# Reading a Nanobody Interface, One Question at a Time

The target is a bacterial Type-4 uracil-DNA glycosylase.

Target sequence, numbered from its first residue: MQPVVVPPGADLPALSAAAADCRGCDLAELPGTRTVFGAGPARTWLVVVGEQPGDVEDRRGQPFVGPAGKLLDRALGEAGLDRAELYATNAVKHFGYRTGNGPRRIHQTPQARHITACRPWLAAELNVIRPSLVVVLGATAGASLLGPSFRVTRMRGRLLPGPPGSNAQLLATLHPSAVLRADPASRDEVYGGFVADLRIAAAARPAPVGGERGSPPA

Starting nanobody, numbered sequentially in the same way: QVKLQESGGGLVQPGESLTLSCAVSVRSIDGLFMGWYRQAPGKQREMVASIFLVGLTYYLDSVKGRFTVSRDNTKNTVKLQMNSLKPEDTAIYYCNAARIEDEDFYDYWGQGTQVTVSS

Modelled complex:
């Protein structure tokens, strides 16, 4: 394994290109995997951080395009947000899996070493974007950003302070895959709570800056 | 409990450099918001530089380009490289760590180290 080297001063396309060759953890050695970097506008107030790419994301090279991503898109829409206005990424950029007896790749939750090794890419994405809100989807994203004491069930559903000197805030909620796996009897309630958390994110949308309607043209 | 110990302060001439260091008594500084604050006599304490993760940094406008904050997660240290020092930078410099845990925000401070830039 080779230490991650983030190119200084790189924009998102340059970061994505550099990450494509990343051998910073053993997930890169799994057969048929690729780096799946974040996607979305570089100039945005909102970044959403998930766990890792799944099977569909790995095959397509795009984050949040599988079942969990589609549930996220639905919940965002109900909350008054649009995928097009945010940057979506994961704490870990490779699909971690095991095989059974068939061809299906079975998801495995990233280990602490994977989170640590991949964190420089997440830091680089946030440094380029400098959002005013980071939405943390589930335990892996929370461990990456807020450390091993993060507990989504205790910290979800409210705005948390971000780094001193920034306007950034954080919001924790469930990973959309946890909503998909919820017991059928409680799934509507779990989904409703997920949407409610995302409405808190939508309410944090910053007011337009420098664009007052009465302002003279430059 | 998080304990912070600053070092590296001193008396210097204008234009010179100092490096402040903050040793943090924890297993890991992962997830901590780390930063440097300063307080000159008769003034309010102000944030000078903060660092989140390895490379996500924020600076007071008057020190941008002259000061650099960095963190070493393997040594649990945070450093402030102060170049092109000016008499206006004279202050007690404090290391700060902050953590969000459960429903509470925890805020920890060092004892401070004096930086004096002679006029």
């Amino acid at each position: 394994m080779q230490p991650v080297v983030v190119p200084p001063g790189a924009d998102l396309p340059a970061l994505s290109a550099a990450a494509a060759d990343c051998r910073g953890c053993d997930l890169a050695e799994l057969p048929g995997t690729r780096t799946v970097f974040g996607a979305g506008p570089a100039r945005t107030w909102l970044v959403v951080v998930g766990e890792q790419p799944g099977d569909v994301e790995d095959r397509r090279g795009q984050p949040f395009v599988g079942p969990a991503g589609k549930l996220l898109d639905r919940a965002l829409g109900e909350a008054g947000l649009d995928r097009a206005e945010l940057y979506a990424t994961n704490a870990v950029k490779h699909f971690g899996y095991r095989t059974g007896n068939g061809p299906r790749r079975i998801h495995q939750t990233p280990q602490a070493r994977h989170i640590t090794a991949c964190r420089p890419w997440l830091a680089a994405e946030l440094n380029v974007i400098r959002p005013s809100l980071v939405v943390v989807l589930g335990a892996t994203a929370g461990a990456s950003l807020l450390g091993p004491s993060f507990r989504v069930t205790r910290m979800r559903g409210r705005l948390l302070p971000g780094p001193p000197g920034s306007n950034a805030q954080l919001l924790a909620t469930l990973h959309p895959s946890a909503v998909l796996r919820a017991d059928p009897a409680s799934r509507d309630e779990v989904y409703g709570g997920f949407v409610a958390d995302l409405r808190i994110a939508a309410a944090a949308r910053p007011a337009p800056v420098g664009g007052e309607r009465g302002s003279p043209p430059a | 409990q998080v304990k912070l110990q600053e070092s590296g302060g001193g008396l210097v001439q204008p234009g010179e450099s100092l490096t402040l260091s903050c040793a943090v008594s924890v297993r890991s500084i992962d997830g901590l918001f780390m930063g440097w604050y300063r307080q000159a006599p008769g003034k309010q304490r102000e944030m000078v530089a903060s660092i989140f993760l390895v490379g996500l940094t924020y600076y007071l406008d008057s020190v941008k380009g002259r000061f650099t904050v960095s963190r070493d997660n393997t040594k649990n240290t945070v450093k402030l490289q102060m170049n092109s020092l000016k008499p206006e930078d004279t202050a007690i410099y404090y290391c700060n760590a902050a953590r969000i845990e459960d429903e509470d925000f925890y805020d920890y401070w060092g004892q401070g180290t004096q930086v004096t830039v002679s006029s």

No binding measurement enters this document: every structure and every outcome is a prediction.

## The CDR3 loop

What happens when I100, in CDR3, becomes the larger, aromatic F (I100->F)?

The variant comes out ahead in the prediction, and F100 joins the current lead. I100 packs against the target's M155, L160 and P161. F100 keeps all three and adds L146 and F150, probably because a bigger nonpolar side chain covers more of this greasy patch. Nearby, the binder's E103 also gains contact with R154 and a backbone hydrogen bond to R158.

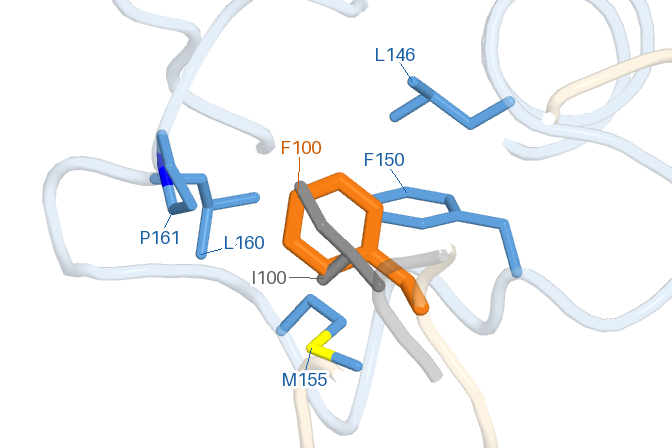
Close-up of I100->F, with the old side chain in gray, the new one in orange and the target's L146, F150, M155, L160 and P161 in blue. Dashes in these pictures mark polar contacts in a single prediction; some don't hold up in repeat predictions, and the text doesn't count them.

Three residues along the same loop, can E103 trade its negative charge for an aromatic ring (E103->F)?

This variant comes out far behind, so E103 stays. In the current lead, E103 forms a salt bridge with the target's R154. F103 still packs on R154, along with M155 and R158, but it has no charge to pair with the arginine, which may be the main cost. The backbone hydrogen bond to R158 disappears too, and the binder's F33 and S50 lose their packing on P164.

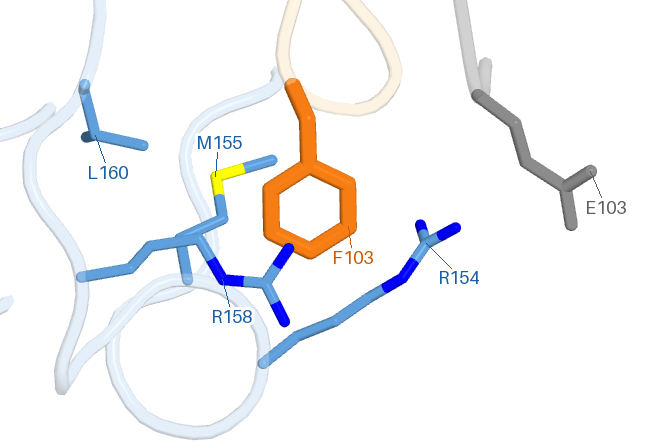
Close-up of E103->F, with the old binder laid onto the new pose and the target's R154, M155, R158 and L160 drawn.

## CDR1 and CDR3 together

Suppose the same E103 substitution arrives with two others, one in CDR1 and one in CDR3: F33->Y + D102->F + E103->F. Where does the variant land?

Far behind the current lead, which is unchanged. The model offers no dependable placement, so no new contacts can be read. Losing E103's salt bridge with R154 may contribute again, but this variant cannot separate the three substitutions.

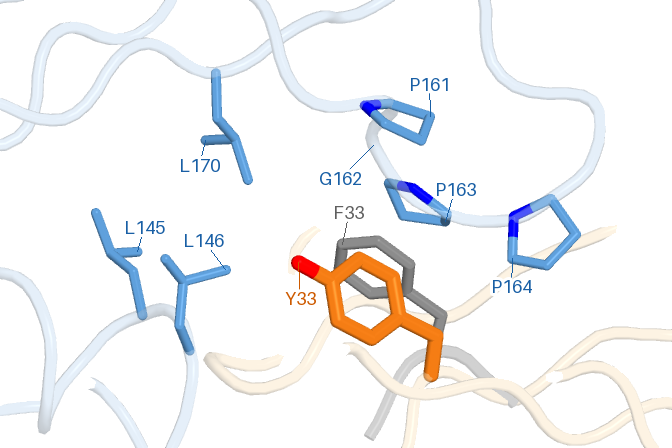
Close-up of F33->Y, with the target's L145, L146, P161, G162, P163, P164 and L170 drawn.

How does the binder fare with aliphatic side chains in all three loops, as F33->I + Y58->L + D102->M?

It falls far behind in the prediction, and none of the three is kept. Again the modelled complex is too uncertain to show what replaces the old contacts. In the lead, F33 packs on the target's L146, G162, P163 and P164. Isoleucine is smaller and has no ring, so poorer cover there is one possible factor among the three.

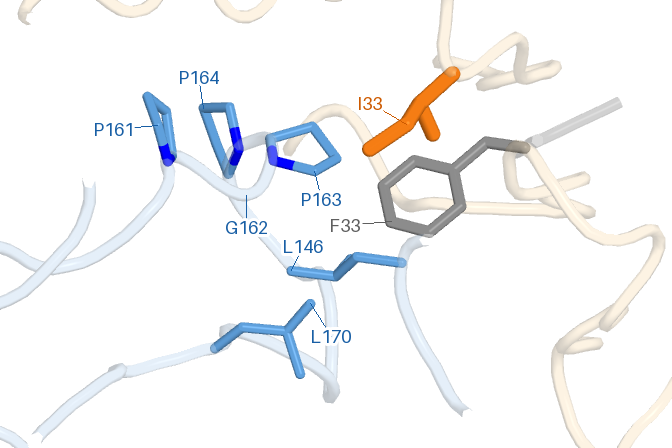
Close-up of F33->I, with the target's L146, P161, G162, P163, P164 and L170 drawn.

What if CDR2 and CDR3 change together, with Y58->L + F100->V + F105->D?

The variant comes out far behind, and the lead stands. No trustworthy pose emerges. F105 packs on the target's P161 in the lead, and an aspartate would put a charge beside that nonpolar proline, a plausible part of the loss. The smaller V100 and the altered position 58 may matter as well.

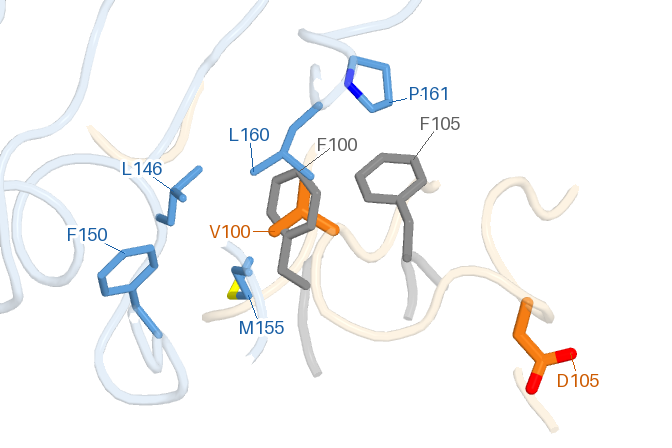
Close-up of F100->V and F105->D, with the target's L146, F150, M155, L160 and P161 drawn.

F33->Y and D102->F now return with a different partner, A98->K in CDR3. What does F33->Y + A98->K + D102->F do?

It comes out ahead, and all three substitutions enter the current lead. Y33 keeps every contact of F33, adds packing on the target's P161 and makes a side-chain hydrogen bond to that residue's backbone. Phenylalanine has no hydroxyl for such a bond, so this is a likely contribution. K98 packs on P164, where alanine had no steady contact, while F102 only grazes R154. E103 no longer packs on R154. The credit belongs to the set, not to any one member.

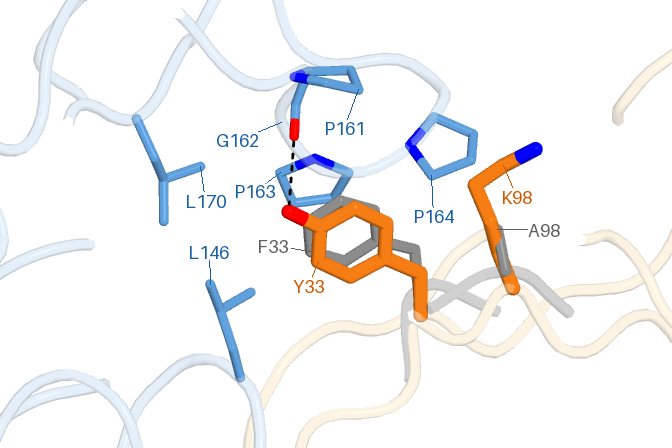
Close-up of F33->Y and A98->K, with the target's L146, P161, G162, P163, P164 and L170 drawn.

## The CDR2 loop

Can Y58, in CDR2, give way to a branched aliphatic residue, Y58->I?

This variant is far behind in the prediction, so Y58 remains. The tyrosine packs on the target's P163, G165 and S166, while I58 finds no lasting contact with the target. Its smaller size may leave those residues uncovered.

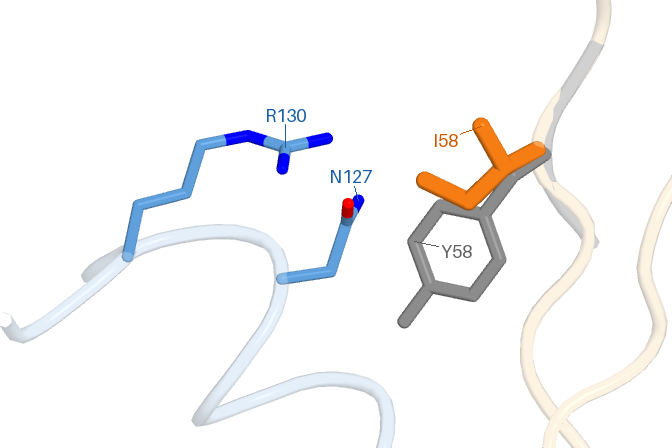
Close-up of Y58->I, with the old binder laid onto the new pose and the target's N127 and R130 drawn.

Would positive charge do better in T57->S + Y58->R + E103->R, which spans CDR2 and CDR3?

It comes out behind, though not by the wide margin of the previous variant, and the lead does not change. R58 keeps contact with the target's G165 but loses P163 and S166, and it sits close to R130. Two like charges would be expected to repel, a reasonable suspect. S57 loses a slight touch on R130, R103 keeps the backbone hydrogen bond to R158, and L56 gains packing on A123.

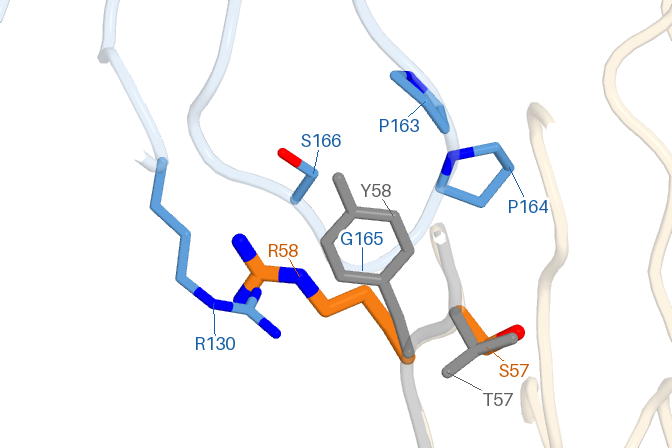
Close-up of Y58->R and T57->S, with the target's R130, P163, P164, G165 and S166 drawn.

Position 58 is tried with valine, beside a proline in CDR2 and a phenylalanine in CDR3: L53->P + Y58->V + E103->F. What is the result?

The variant comes out ahead, and the current lead takes on all three. V58 retains Y58's contacts with the target's P163, G165 and S166, so a small nonpolar side chain can evidently serve there in this setting. P53 exchanges R119, A123 and L145 for L146, and F52 gains L146 and G162. Y33 gives up G162 and P163, while D30 gains packing on P148 and loses its packing on R119. F103 has no steady contact, but E103 had already lost its hold on R154, leaving less to give up than when E103->F was tried alone.

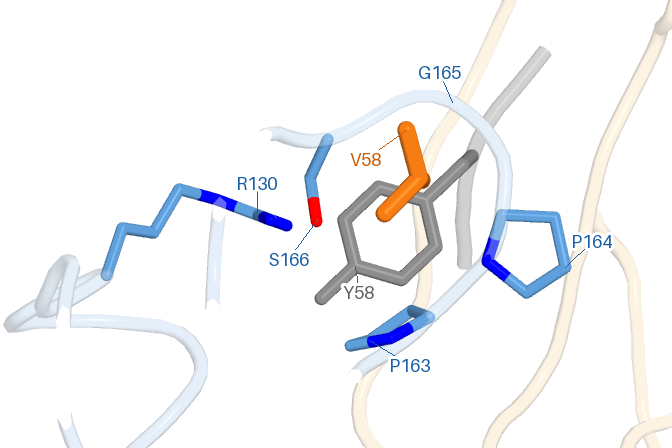
Close-up of Y58->V, with the target's R130, P163, P164, G165 and S166 drawn.

What if L56, in CDR2, loses its side chain altogether, L56->G?

Far behind, and L56 is retained. In the lead, this leucine packs on the target's L126, N127 and P163. Glycine has no side chain to fill that space, which fits the model's failure to find a convincing pose.

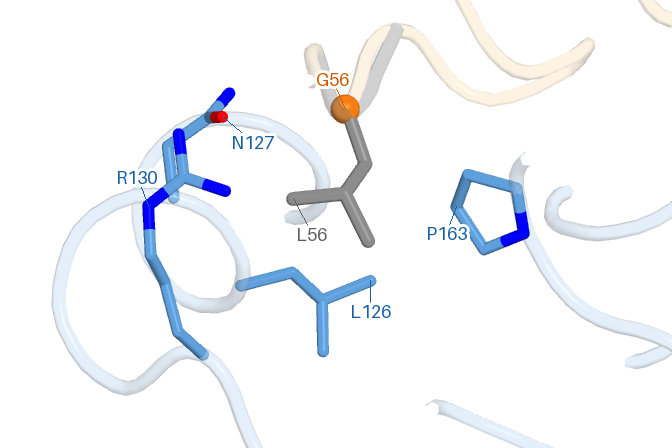
Close-up of L56->G, with the variant laid onto the earlier design's pose and the target's L126, N127, R130 and P163 drawn.

How do the residues on either side of L56 respond when G55->M + T57->L is joined by F102->E in CDR3?

The variant comes out far behind, leaving the lead as it was. The binder shifts on the target, and M55 packs on P120. T57 had a side-chain hydrogen bond to the target's N127 and backbone ones to N127 and R130; L57 has no steady contact. Leucine's nonpolar side chain cannot replace the first bond, a likely part of the cost. E102 also loses F102's packing on R154 and backbone bond to R158, despite carrying a charge opposite to the arginines'.

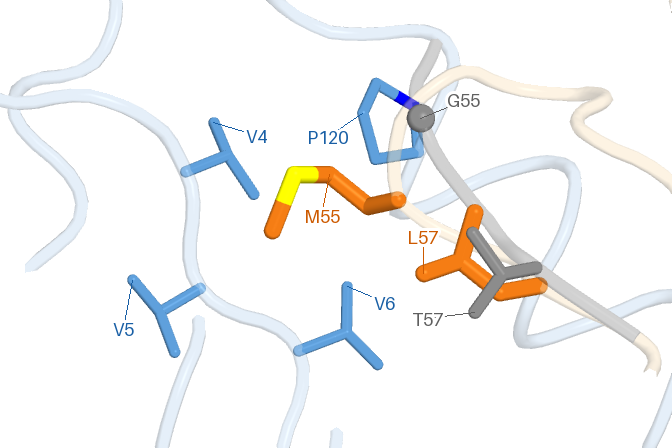
Close-up of G55->M and T57->L, with the old binder laid onto the new pose and the target's V4, V5, V6 and P120 drawn.

## CDR1 and CDR2, with CDR3 alongside

Can another polar ring stand in for Y33 in CDR1, Y33->H?

It cannot in the prediction: the variant is far behind, and Y33 stays. The tyrosine packs on the target's P161 and P164 and hydrogen-bonds through its side chain to the backbone of P161. Histidine is smaller, so it may cover the prolines less well, but with no reliable pose this remains a guess.

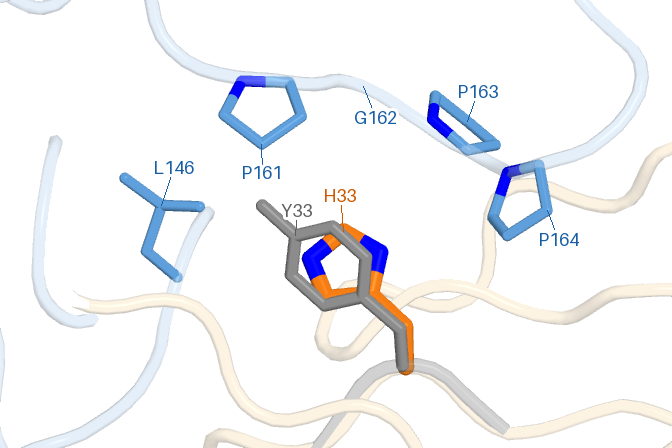
Close-up of Y33->H, with the variant laid onto the earlier design's pose and the target's L146, P161, G162, P163 and P164 drawn.

Is a much gentler change acceptable in CDR2, L56->I?

This too comes out far behind, so leucine is kept. Isoleucine is equally nonpolar and has the same number of atoms; only the branching differs. Shape may therefore matter where L56 meets the target's L126, N127 and P163, but the contacts do not explain so large a drop.

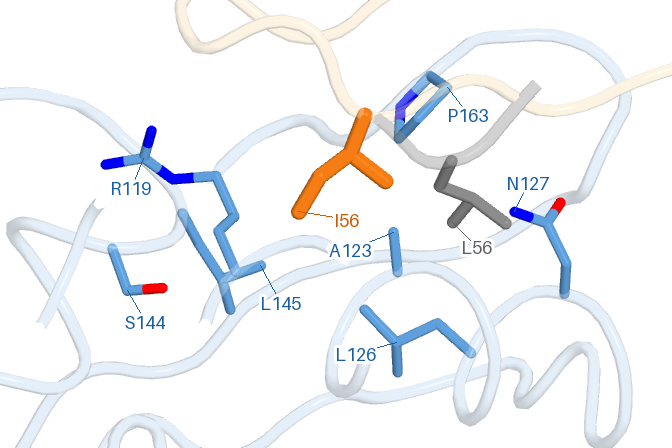
Close-up of L56->I, with the target's R119, A123, L126, N127, S144, L145 and P163 drawn.

What does CDR1 lose or gain if its acidic D30 becomes D30->H?

The variant lands far behind, and D30 remains. In the lead, D30 makes a salt bridge with the target's R119 and packs on P148. Histidine lacks the negative charge that pairs with arginine, the likeliest reason the predicted complex becomes unsettled.

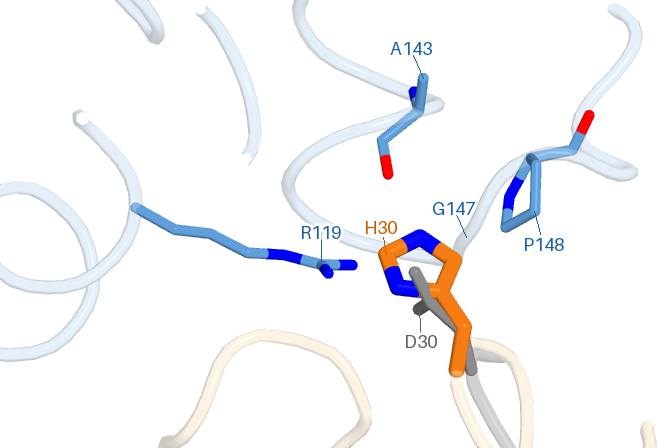
Close-up of D30->H, with the variant laid onto the earlier design's pose and the target's R119, A143, G147 and P148 drawn.

How does a variant with one substitution in each loop, Y33->L + V58->I + F100->Y, compare?

It is far behind the current lead, which holds. No clear pose supports a contact-by-contact account. Leucine at 33 cannot make the side-chain hydrogen bond to the target's P161 backbone, one probable loss, but the shares of I58 and Y100 stay unknown.

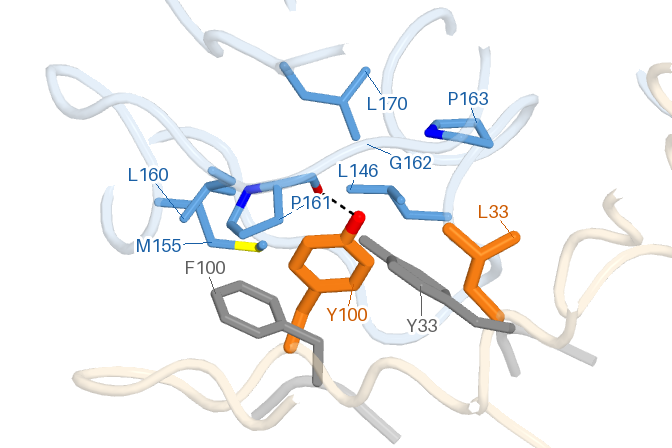
Close-up of F100->Y and Y33->L, with the target's L146, M155, L160, P161, G162, P163 and L170 drawn.

And if the side chains in CDR1 and CDR2 become smaller or more polar, as Y33->A + P53->K + V58->T?

The prediction again puts the variant far behind, with nothing carried forward. Its placement is unresolved. Alanine is far too small to replace Y33 on the target's P161 and P164, which may account for part of the fall; K53 and T58 cannot be judged separately.

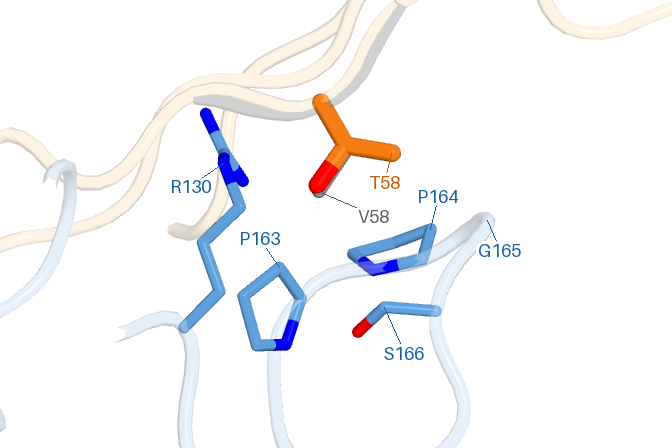
Close-up of V58->T, with the variant laid onto the earlier design's pose and the target's R130, P163, P164, G165 and S166 drawn.

Could a large ring at 53 make up for a missing side chain at 56, in P53->W + L56->G + F102->Q?

No: this variant comes out far behind, and the lead is unchanged. W53 does gain packing on the target's G162, P163 and P164 and a side-chain hydrogen bond to G162's backbone. Yet the binder adopts a different pose, G56 has no steady contact, and Q102 barely brushes the target, away from R154. The empty space at 56 is a likely contributor, since L56->G alone also fell far behind.

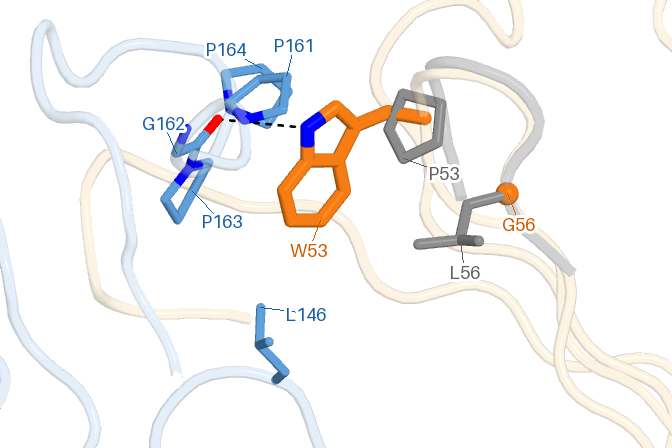
Close-up of P53->W and L56->G, with the old binder laid onto the new pose and the target's L146, P161, G162, P163 and P164 drawn.

## The whole interface

The overall best is the lead carrying F33->Y, L53->P, Y58->V, A98->K, I100->F, D102->F and E103->F, which comes out far ahead of the starting design in the prediction.

Final sequence: QVKLQESGGGLVQPGESLTLSCAVSVRSIDGLYMGWYRQAPGKQREMVASIFPVGLTVYLDSVKGRFTVSRDNTKNTVKLQMNSLKPEDTAIYYCNAKRFEFFDFYDYWGQGTQVTVSS

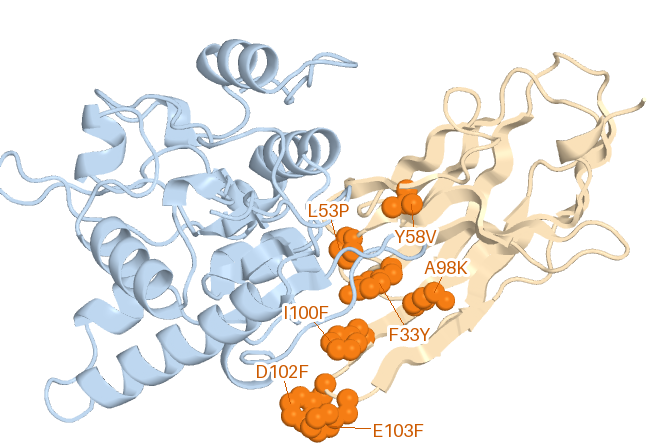
The whole final complex, with the target in pale blue, the binder in pale orange and the side chains that differ from the start as orange spheres.

## What this target wants from a binder

The predictions favor a binder that covers the target's proline-rich loop, P161 to P164, with nonpolar and aromatic side chains. Position 33 favors tyrosine, which adds a hydrogen bond to its packing; histidine fell far behind alone, as did isoleucine, leucine and alanine in combinations. Position 100 favors phenylalanine over isoleucine, against M155, L160 and P161. A charge at 105, beside P161, looks unwise, though it was tried only in company.

Around that core, the predictions favor an acid at 30 to pair with R119, and leucine at 56, where even isoleucine fell far behind. Threonine at 57 seems worth keeping for its bonds to N127, but its replacements were never tested alone. Position 58 is subtle: valine belongs to the best design, isoleucine alone did badly in place of tyrosine, and arginine sat near the like-charged R130.

Some lessons depend on context. Phenylalanine at 103 was costly while E103 held R154, yet it sits in the best design. Proline at 53, lysine at 98 and phenylalanine at 102 came ahead only as parts of sets, so their separate worth is unknown.